Mutations in an antibody Fv against a winged helix-turn-helix domain

The binder covered two helices and the adjoining loops of a winged helix-turn-helix domain-containing protein from Eubacteriales, a surface that mixes charged side chains with glycine and proline. All structures and binding outcomes here are predictions, untested by experiment.

Target sequence: MWGIELHTNSEISLARQIFLSLRKRILTGEILPGEPLPSTRELAKGLGTSRNTVCDAYDMLLTEGFIISRQGAPSRVAEGLHMIPGSTGSTQNTEKPSP

Starting design: VH: QVQLVQSGAEVKKPGASVKVSCKASGYTFTGDDISWVRQAPGQGLEWMGVIYSLGDTDYAQKLQGRVTMTTDTSTSTAYMELRSLRSDDTAVYYCARWDDYGMDVWGQGTTVTVSS VL: DIQMTQSPSSLSASVGDRVTITCRASEDIVRMLSWYQQKPGKAPKLLIYAGKKLLTGVPSRFSGSGSGTDFTLTISSLQPEDFATYYCQQDDDKSTFGQGTKLEIK

This is the structural model for those sequences.
Amino acid sequence: MWGIELHTNSEISLARQIFLSLRKRILTGEILPGEPLPSTRELAKGLGTSRNTVCDAYDMLLTEGFIISRQGAPSRVAEGLHMIPGSTGSTQNTEKPSP
Amino acid sequence: QVQLVQSGAEVKKPGASVKVSCKASGYTFTGDDISWVRQAPGQGLEWMGVIYSLGDTDYAQKLQGRVTMTTDTSTSTAYMELRSLRSDDTAVYYCARWDDYGMDVWGQGTTVTVSS
Amino acid sequence: DIQMTQSPSSLSASVGDRVTITCRASEDIVRMLSWYQQKPGKAPKLLIYAGKKLLTGVPSRFSGSGSGTDFTLTISSLQPEDFATYYCQQDDDKSTFGQGTKLEIK
């Protein structure tokens, strides 16, 4: 689901693996500003991991400013993000980052 | 004004099926999950299952095989069908929007009475 | 399925009292627990999610605590509108409600 691949024998926690994968997709423009993420329940089911693990990953994304969350709405990619590299967050200069 | 409006009360005989509708008003079924919860007279809340925004489902083990949850995104309506009804299926059936905060918007409830 | 056990099943209290309702999960659910209030003839109302986080618009006299298997809802000073039935719900693996705690006027 979402092209996320989890490795249980890695030094990186499952929560951090989900965080890094989603952050990469946000910064490369695979998920655009304002687009909704799946619910933590749906993503946990799709990845075969605990809901708490997905919640930790979403909390990391929220804390780092990659998503916004509010009651009554799905979590969404934050507006005005600085893209990887050479990108700006301005609407006049918004570009998808080059991989 | 987000609302969930459910279909009207039903009276059914044992062995029949019931299909309850739940129509969203003030938003559309994108990115959110719809859960169904029932409550028998004088009893507590019983989680029945969820239909996820992408169309997959999870059901309470007790109801597995008897329940089907679907959505029609063109009408922003969720459906719950319970088959092979028994008298202990008599309850008020609620739909609820289930965001990551919890079930924050509930329908008004649909009374289903199963009697011979 | 994860079982949720509430205690007590009912209690009587007066306006102004502090009350505590507990909920125990049969498995470690970390913080995946919510609290709901239900009045007769009405749909439940979400109060608290993630064990302790208060929903916007819920009065600050409500608080949640606990993690793992043992969780507590506290109402610090009861108001007339708080007499209702309260349910906990685990939200870690599928979902399960507790059996409810009826809070009545003494």
């Amino acid at each position: 689901m979402w092209g996320i691949e989890l490795h249980t024998n890695s030094e990186i926690s499952l929560a951090r693996q989900i965080f890094l994968s989603l952050r990469k997709r946000i910064l490369t423009g695979e998920i655009l500003p304002g687009e909704p993420l799946p619910s933590t329940r749906e993503l946990a089911k799709g990845l075969g991991t605990s809901r708490n693990t997905v919640c930790d990953a979403y909390d990391m994304l929220l804390t780092e400013g990659f998503i916004i969350s509010r009651q009554g709405a799905p979590s969404r990619v934050a507006e005005g993000l600085h893209m990887i590299p050479g990108s700006t967050g301005s609407t006049q200069n918004t570009e998808k980052p080059s991989p | 004004q987000v609302q969930l409006v459910q279909s009207g009360a039903e009276v059914k005989k044992p062995g029949a099926s019931v299909k309850v509708s739940c129509k969203a008003s003030g938003y559309t079924f994108t990115g959110d999950d719809i859960s169904w919860v029932r409550q028998a007279p004088g009893q507590g809340l019983e989680w029945m299952g969820v239909i996820y925004s992408l169309g997959d489902t999870d059901y309470a083990q007790k109801l597995q095989g008897r329940v089907t949850m679907t959505t029609d995104t063109s009408t922003s309506t969720a459906y719950m069908e319970l088959r092979s009804l028994r008298s202990d299926d008599t309850a008020v059936y609620y739909c609820a929007r289930w965001d990551d905060y919890g079930m924050d918007v509930w329908g008004q409830g649909t009374t289903v009475t199963v009697s011979s | 399925d994860i079982q949720m056990t509430q205690s007590p099943s009912s209690l009587s209290a007066s306006v102004g009292d502090r009350v505590t309702i507990t909920c125990r999960a049969s498995e470690d659910i970390v913080r995946m627990l919510s609290w709901y209030q239900q009045k007769p003839g009405k749909a439940p109302k979400l109060l608290i999610y993630a064990g302790k986080k208060l929903l916007t618009g819920v009065p600050s006299r409500f608080s949640g605590s606990g993690s793992g298997t043992d969780f507590t809802l506290t109402i610090s000073s009861l108001q007339p509108e708080d007499f209702a039935t309260y349910y906990c719900q685990q939200d870690d693996d599928k979902s399960t409600f507790g059996q409810g705690t009826k809070l009545e006027i003494k």

Binder residues are marked HC (heavy chain) or LC (light chain) and numbered sequentially along each chain; unmarked residues belong to the target. Each step was compared with the reference, the best design up to that point, initially the starting design.

1. HC aspartate 32 to asparagine (CDR-H1) with HC leucine 54 to glutamine (CDR-H2) seemed not to matter for predicted binding. HC Asn32, like the aspartate, only grazed the loop around Pro74. HC Gln54 lost Met1 but kept the packing and backbone hydrogen bond with Glu42, so little changed at either position. The reference was retained.

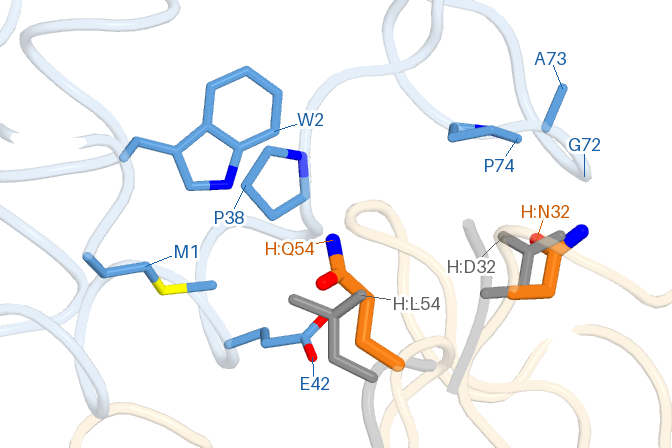
HC Leu54 to Gln and HC Asp32 to Asn near Met1, Glu42 and Pro74, with old side chains gray, new ones orange and target residues blue. Throughout, dashed lines are the polar contacts of just the one model drawn; a bond that most other predictions lack is treated as absent in the text.

2. For LC aspartate 91 to glutamine with LC aspartate 92 to histidine (both CDR-L3), predicted binding was sharply down. LC Asp91 had formed salt bridges with Arg41 and Arg51, while LC Asp92 was peripheral. The variant could not be placed reliably on the target, plausibly because it offered less negative charge to these arginines.

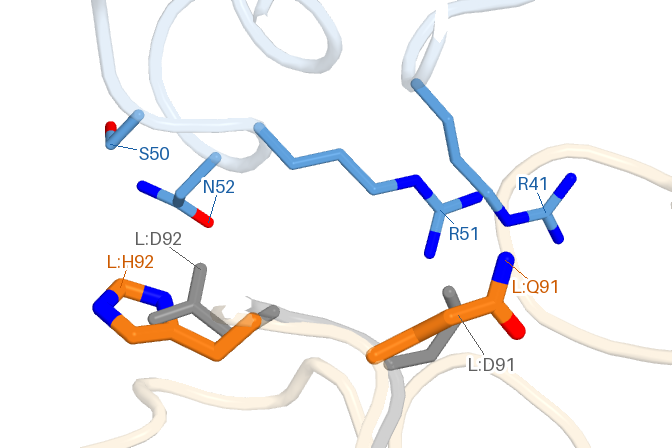
LC Asp91 to Gln and LC Asp92 to His, overlaid on the reference pose near Arg41, Arg51 and Asn52.

3. HC aspartate 32 to glycine with HC aspartate 100 to leucine (CDR-H3) weakened predicted binding. HC Asp100 had hydrogen-bonded to Thr40 and formed a salt bridge with Arg51; leucine, nonpolar and uncharged, kept only a backbone hydrogen bond to Arg51. HC Gly32 gave up just a marginal contact, making the leucine the likelier cause.

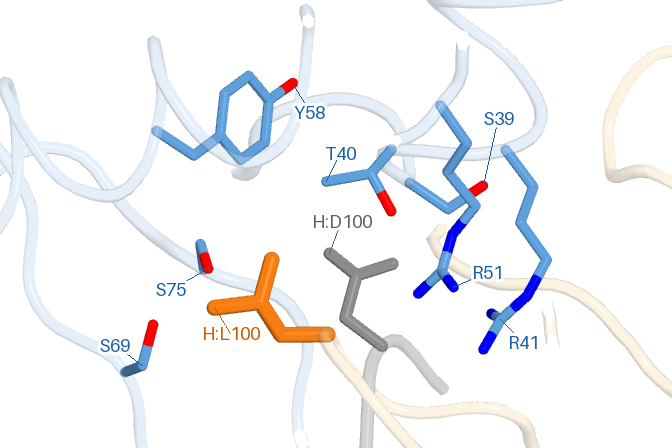
HC Asp100 to Leu beside Ser39, Thr40 and Arg51.

4. Given HC leucine 54 to aspartate alone, predicted binding dropped. The Met1 contact and the backbone hydrogen bond to Glu42 disappeared, and a carboxylate now lay beside that glutamate. Since neutral glutamine had been tolerated in step 1, charge repulsion was the probable explanation.

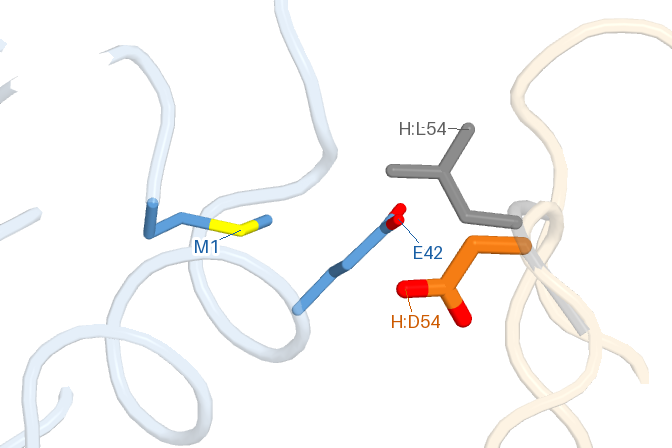
HC Leu54 to Asp beside Met1 and Glu42.

5. With HC aspartate 99 to serine (CDR-H3) and LC methionine 32 to phenylalanine (CDR-L1), the binder was predicted to bind more avidly. The aromatic ring of LC Phe32 covered more of the helix, adding Asn52 to Arg51 and Cys55. HC Ser99 kept the backbone hydrogen bond to Arg41 and packed against Gly72 instead of hydrogen-bonding to it. Their contributions could not be separated, and both entered the new reference.

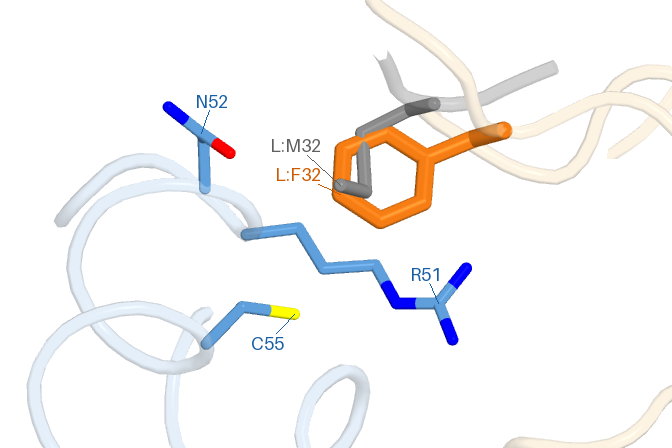
LC Met32 to Phe against Arg51, Asn52 and Cys55.

6. When the binder carried HC aspartate 33 to glutamine (CDR-H1) and LC phenylalanine 32 to leucine, its predicted affinity fell steeply. HC Gln33 still hydrogen-bonded to Ser39 but lacked the salt bridge to Arg41, and the smaller LC Leu32 no longer reached Cys55. New salt bridges from LC Arg31 to the target's Asp56 and Asp59 evidently did not compensate.

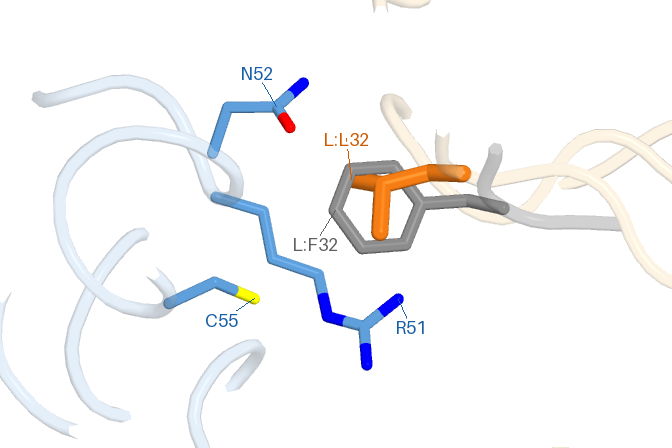
LC Phe32 to Leu against Arg51, Asn52 and Cys55.

7. HC leucine 54 to tyrosine with HC tryptophan 98 to glutamine (CDR-H3) seemed to hurt predicted binding badly. The bulkier HC Tyr54 only brushed Glu42 and its neighbors, and HC Gln98 lost the tryptophan's packing and backbone hydrogen bond with Arg41. HC Asp33 also let go of Ser39 and Arg41, suggesting wider disruption around this helix.

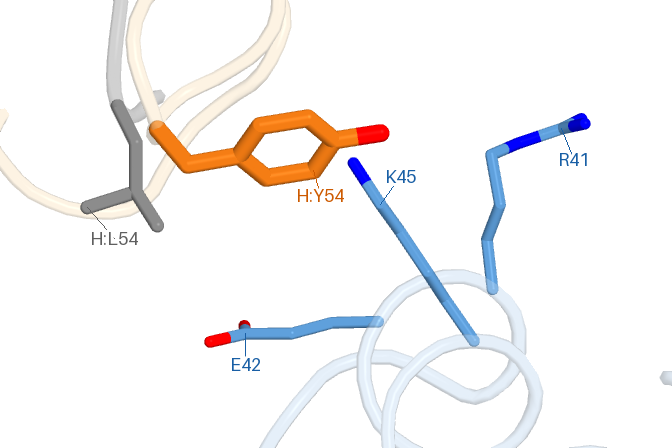
HC Leu54 to Tyr near Arg41, Glu42 and Lys45, with the reference overlaid on the variant's pose.

8. For HC serine 53 to glycine (CDR-H2) with HC tryptophan 98 to methionine, predicted binding was down. Glycine has no hydroxyl, and the serine's hydrogen bonds to Glu42 vanished. HC Met98 still packed against Arg41, but without the backbone hydrogen bond. HC Tyr52 and HC Asp56 also stopped packing on Lys45, so CDR-H2 may have loosened.

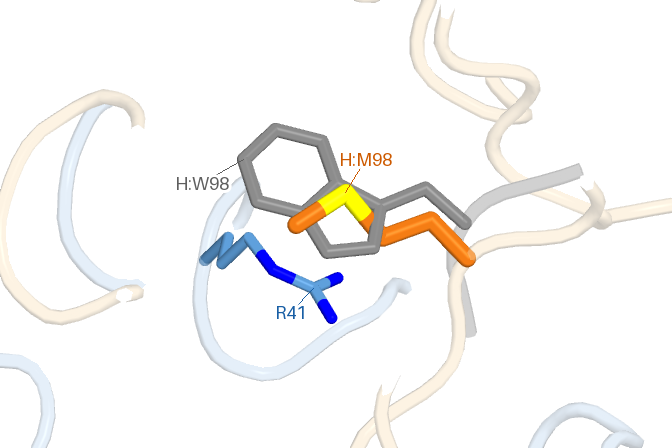
HC Trp98 to Met against Arg41.

9. HC aspartate 32 to tyrosine, made alone, improved predicted binding. Where aspartate had scarcely reached Pro74, the ring lay against Gly72, Ala73 and Pro74, and the residue hydrogen-bonded to the Gly72 backbone. A large, flat side chain apparently suited this loop of small residues. LC Tyr49, in the framework, also engaged Gln71. This variant became the reference.

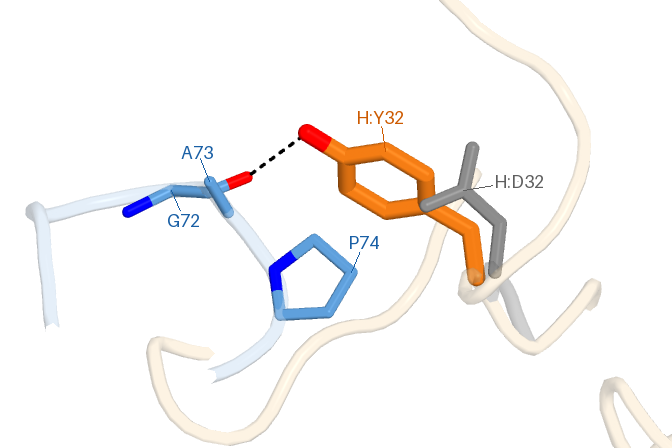
HC Asp32 to Tyr beside Gly72, Ala73 and Pro74.

10. Given HC tyrosine 52 to aspartate (CDR-H2) and LC phenylalanine 32 to isoleucine, predicted binding dropped sharply. HC Tyr52 had lain across Arg41, Glu42 and Lys45, and LC Phe32 against the other helix. No dependable pose emerged, so the loss of aromatic packing on both helices was only a plausible explanation.

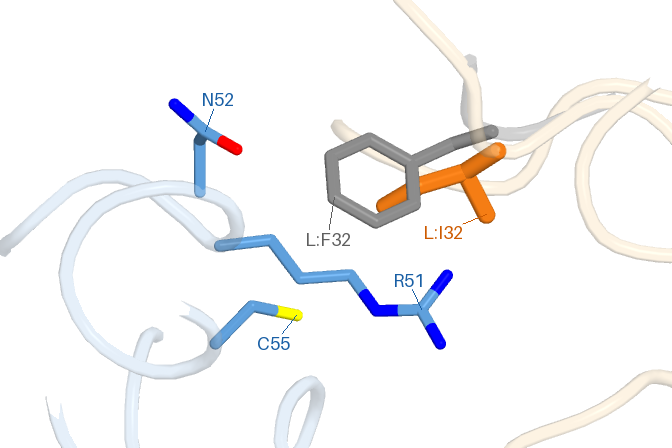
LC Phe32 to Ile, overlaid on the reference pose near Arg51, Asn52 and Cys55.

11. With HC leucine 54 to valine and HC tyrosine 101 to arginine (CDR-H3), the binder was expected to bind far less avidly. The shorter HC Val54 still touched Glu42 but lost its backbone hydrogen bond, along with the packing on Met1 and Pro38. HC Arg101 kept Gln71 and Gly72 but lost Arg70, and its positive charge may have been unwelcome on this arginine-rich face.

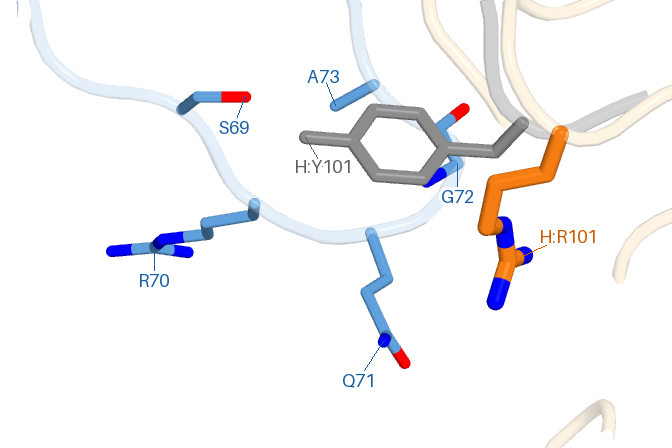
HC Tyr101 to Arg beside Arg70, Gln71 and Gly72.

12. When the binder carried HC tyrosine 32 to leucine and HC aspartate 104 to tyrosine (CDR-H3), its predicted affinity fell. HC Leu32 packed only against Pro74, giving up Ala73 and the hydrogen bond to Gly72. HC Tyr104 packed against Gly72, which the aspartate had only skimmed, but apparently could not replace what HC Tyr32 had provided.

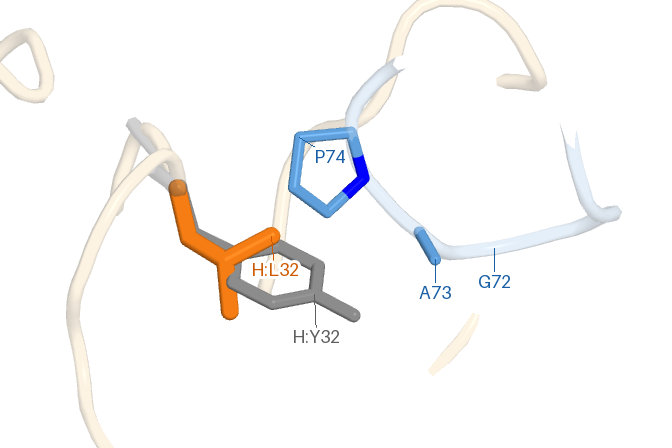
HC Tyr32 to Leu beside Gly72, Ala73 and Pro74.

13. HC glycine 31 to tryptophan (CDR-H1) with HC tyrosine 101 to serine seemed to help predicted binding. The indole of HC Trp31 packed against Pro36, Pro74 and Arg76, a patch that glycine had left almost bare, and prolines generally pack well against aromatic rings. HC Ser101 exchanged the tyrosine's loop packing for a hydrogen bond to the Gly72 backbone. Neither was tested alone, and both were carried into the reference.

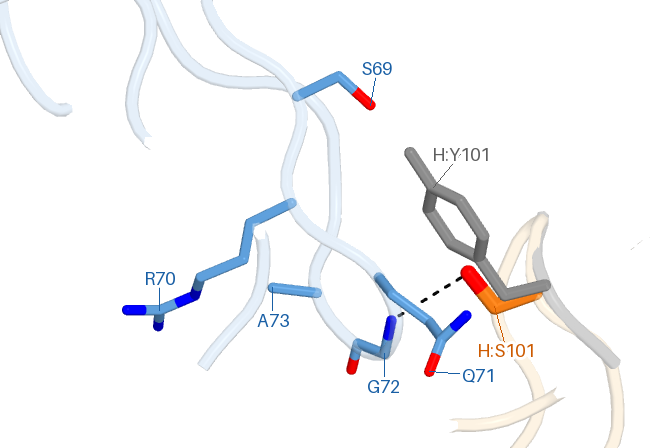
HC Tyr101 to Ser beside Arg70, Gln71 and Gly72.

14. For HC tyrosine 52 to arginine with LC phenylalanine 32 to glutamate, predicted binding was far down. HC Arg52 packed only against Glu42, losing Arg41 and Lys45, whose positive charges may have repelled it. LC Glu32 gained a salt bridge to Arg51 but surrendered the ring's packing. Together, the charged replacements were poor substitutes for the aromatic rings.

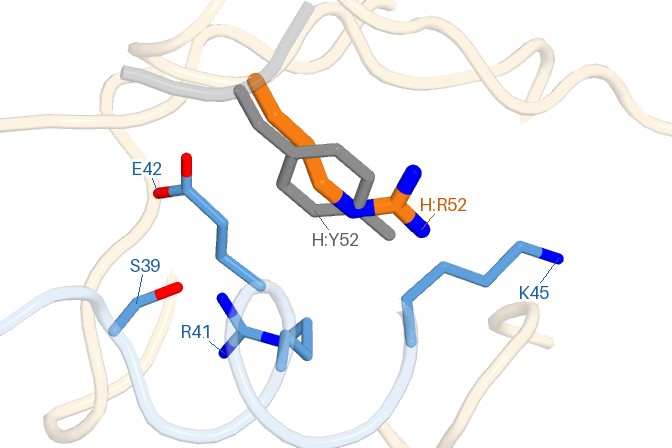
HC Tyr52 to Arg near Arg41, Glu42 and Lys45.

15. HC tyrosine 52 to isoleucine with HC serine 53 to alanine greatly weakened predicted binding. HC Ile52 reached only Glu42, suggesting that hydrophobicity could not replace the ring's breadth. HC Ala53, lacking a hydroxyl, lost the hydrogen bond to Glu42. The hydrogen bonds from HC Asp33 to Ser39 and from HC Leu54 to Glu42 also went.

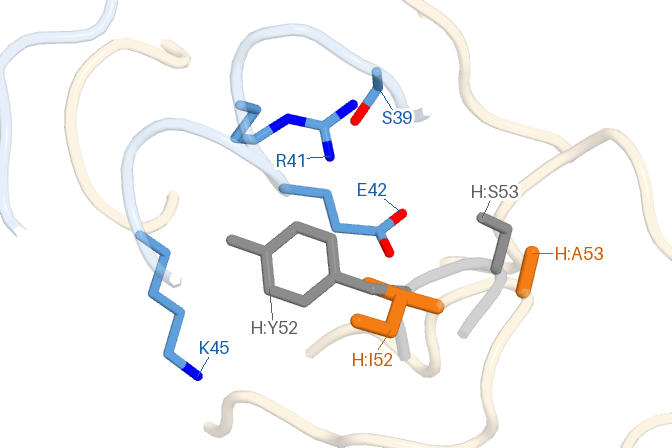
HC Tyr52 to Ile and HC Ser53 to Ala near Ser39, Arg41, Glu42 and Lys45.

16. Given HC aspartate 100 to methionine and HC serine 101 to lysine, predicted binding dropped steeply. HC Met100 sat loosely, without the Thr40 hydrogen bonds or the Arg51 salt bridge, echoing step 3. HC Lys101 packed against Gln71 and Gly72 but lost the serine's hydrogen bond, and LC Tyr49 and LC Leu54 disengaged from Gln71.

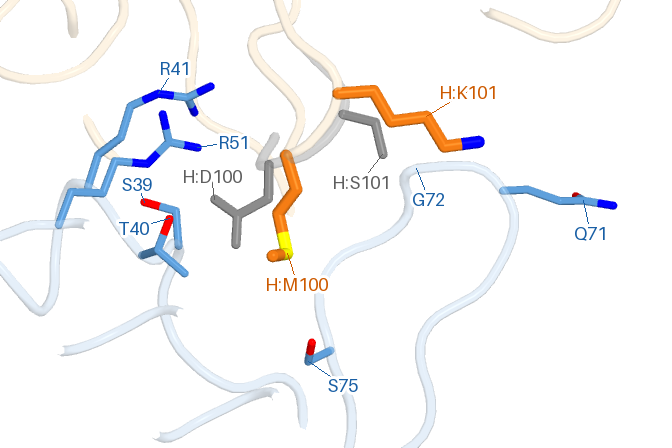
HC Asp100 to Met and HC Ser101 to Lys near Thr40, Arg51, Gln71 and Gly72.

The best design was that of step 13, combining HC Trp31, HC Tyr32, HC Ser99, HC Ser101 and LC Phe32. Its interface was modelled with confidence, and its predicted binding was far better than at the start.

Final design: VH: QVQLVQSGAEVKKPGASVKVSCKASGYTFTWYDISWVRQAPGQGLEWMGVIYSLGDTDYAQKLQGRVTMTTDTSTSTAYMELRSLRSDDTAVYYCARWSDSGMDVWGQGTTVTVSS VL: DIQMTQSPSSLSASVGDRVTITCRASEDIVRFLSWYQQKPGKAPKLLIYAGKKLLTGVPSRFSGSGSGTDFTLTISSLQPEDFATYYCQQDDDKSTFGQGTKLEIK

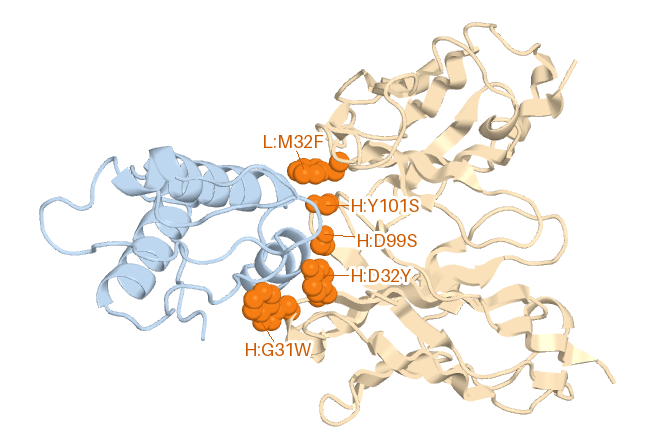
The final complex, with the target pale blue, the binder pale orange and side chains that differ from the start as orange spheres.

For this target, the predictions favored acidic side chains at HC Asp33, HC Asp100 and LC Asp91, facing Arg41 and Arg51. They favored aromatic rings around that charged center: HC Tyr52 and HC Trp98 on the Arg41 helix, LC Phe32 on the Arg51 helix, and HC Trp31 and HC Tyr32 on the loops around Pro74. Small hydroxyl-bearing residues suited HC Ser53, at Glu42, and HC Ser101, at Gly72, while leucine or glutamine served at HC 54.

The predictions argued against neutralizing those aspartates, replacing those rings with aliphatic or charged side chains, and placing an acid at HC 54 or a basic residue at HC 101. Most of these preferences were inferred from paired mutations; only the gain from HC Tyr32 and the penalty for HC Asp54 were isolated.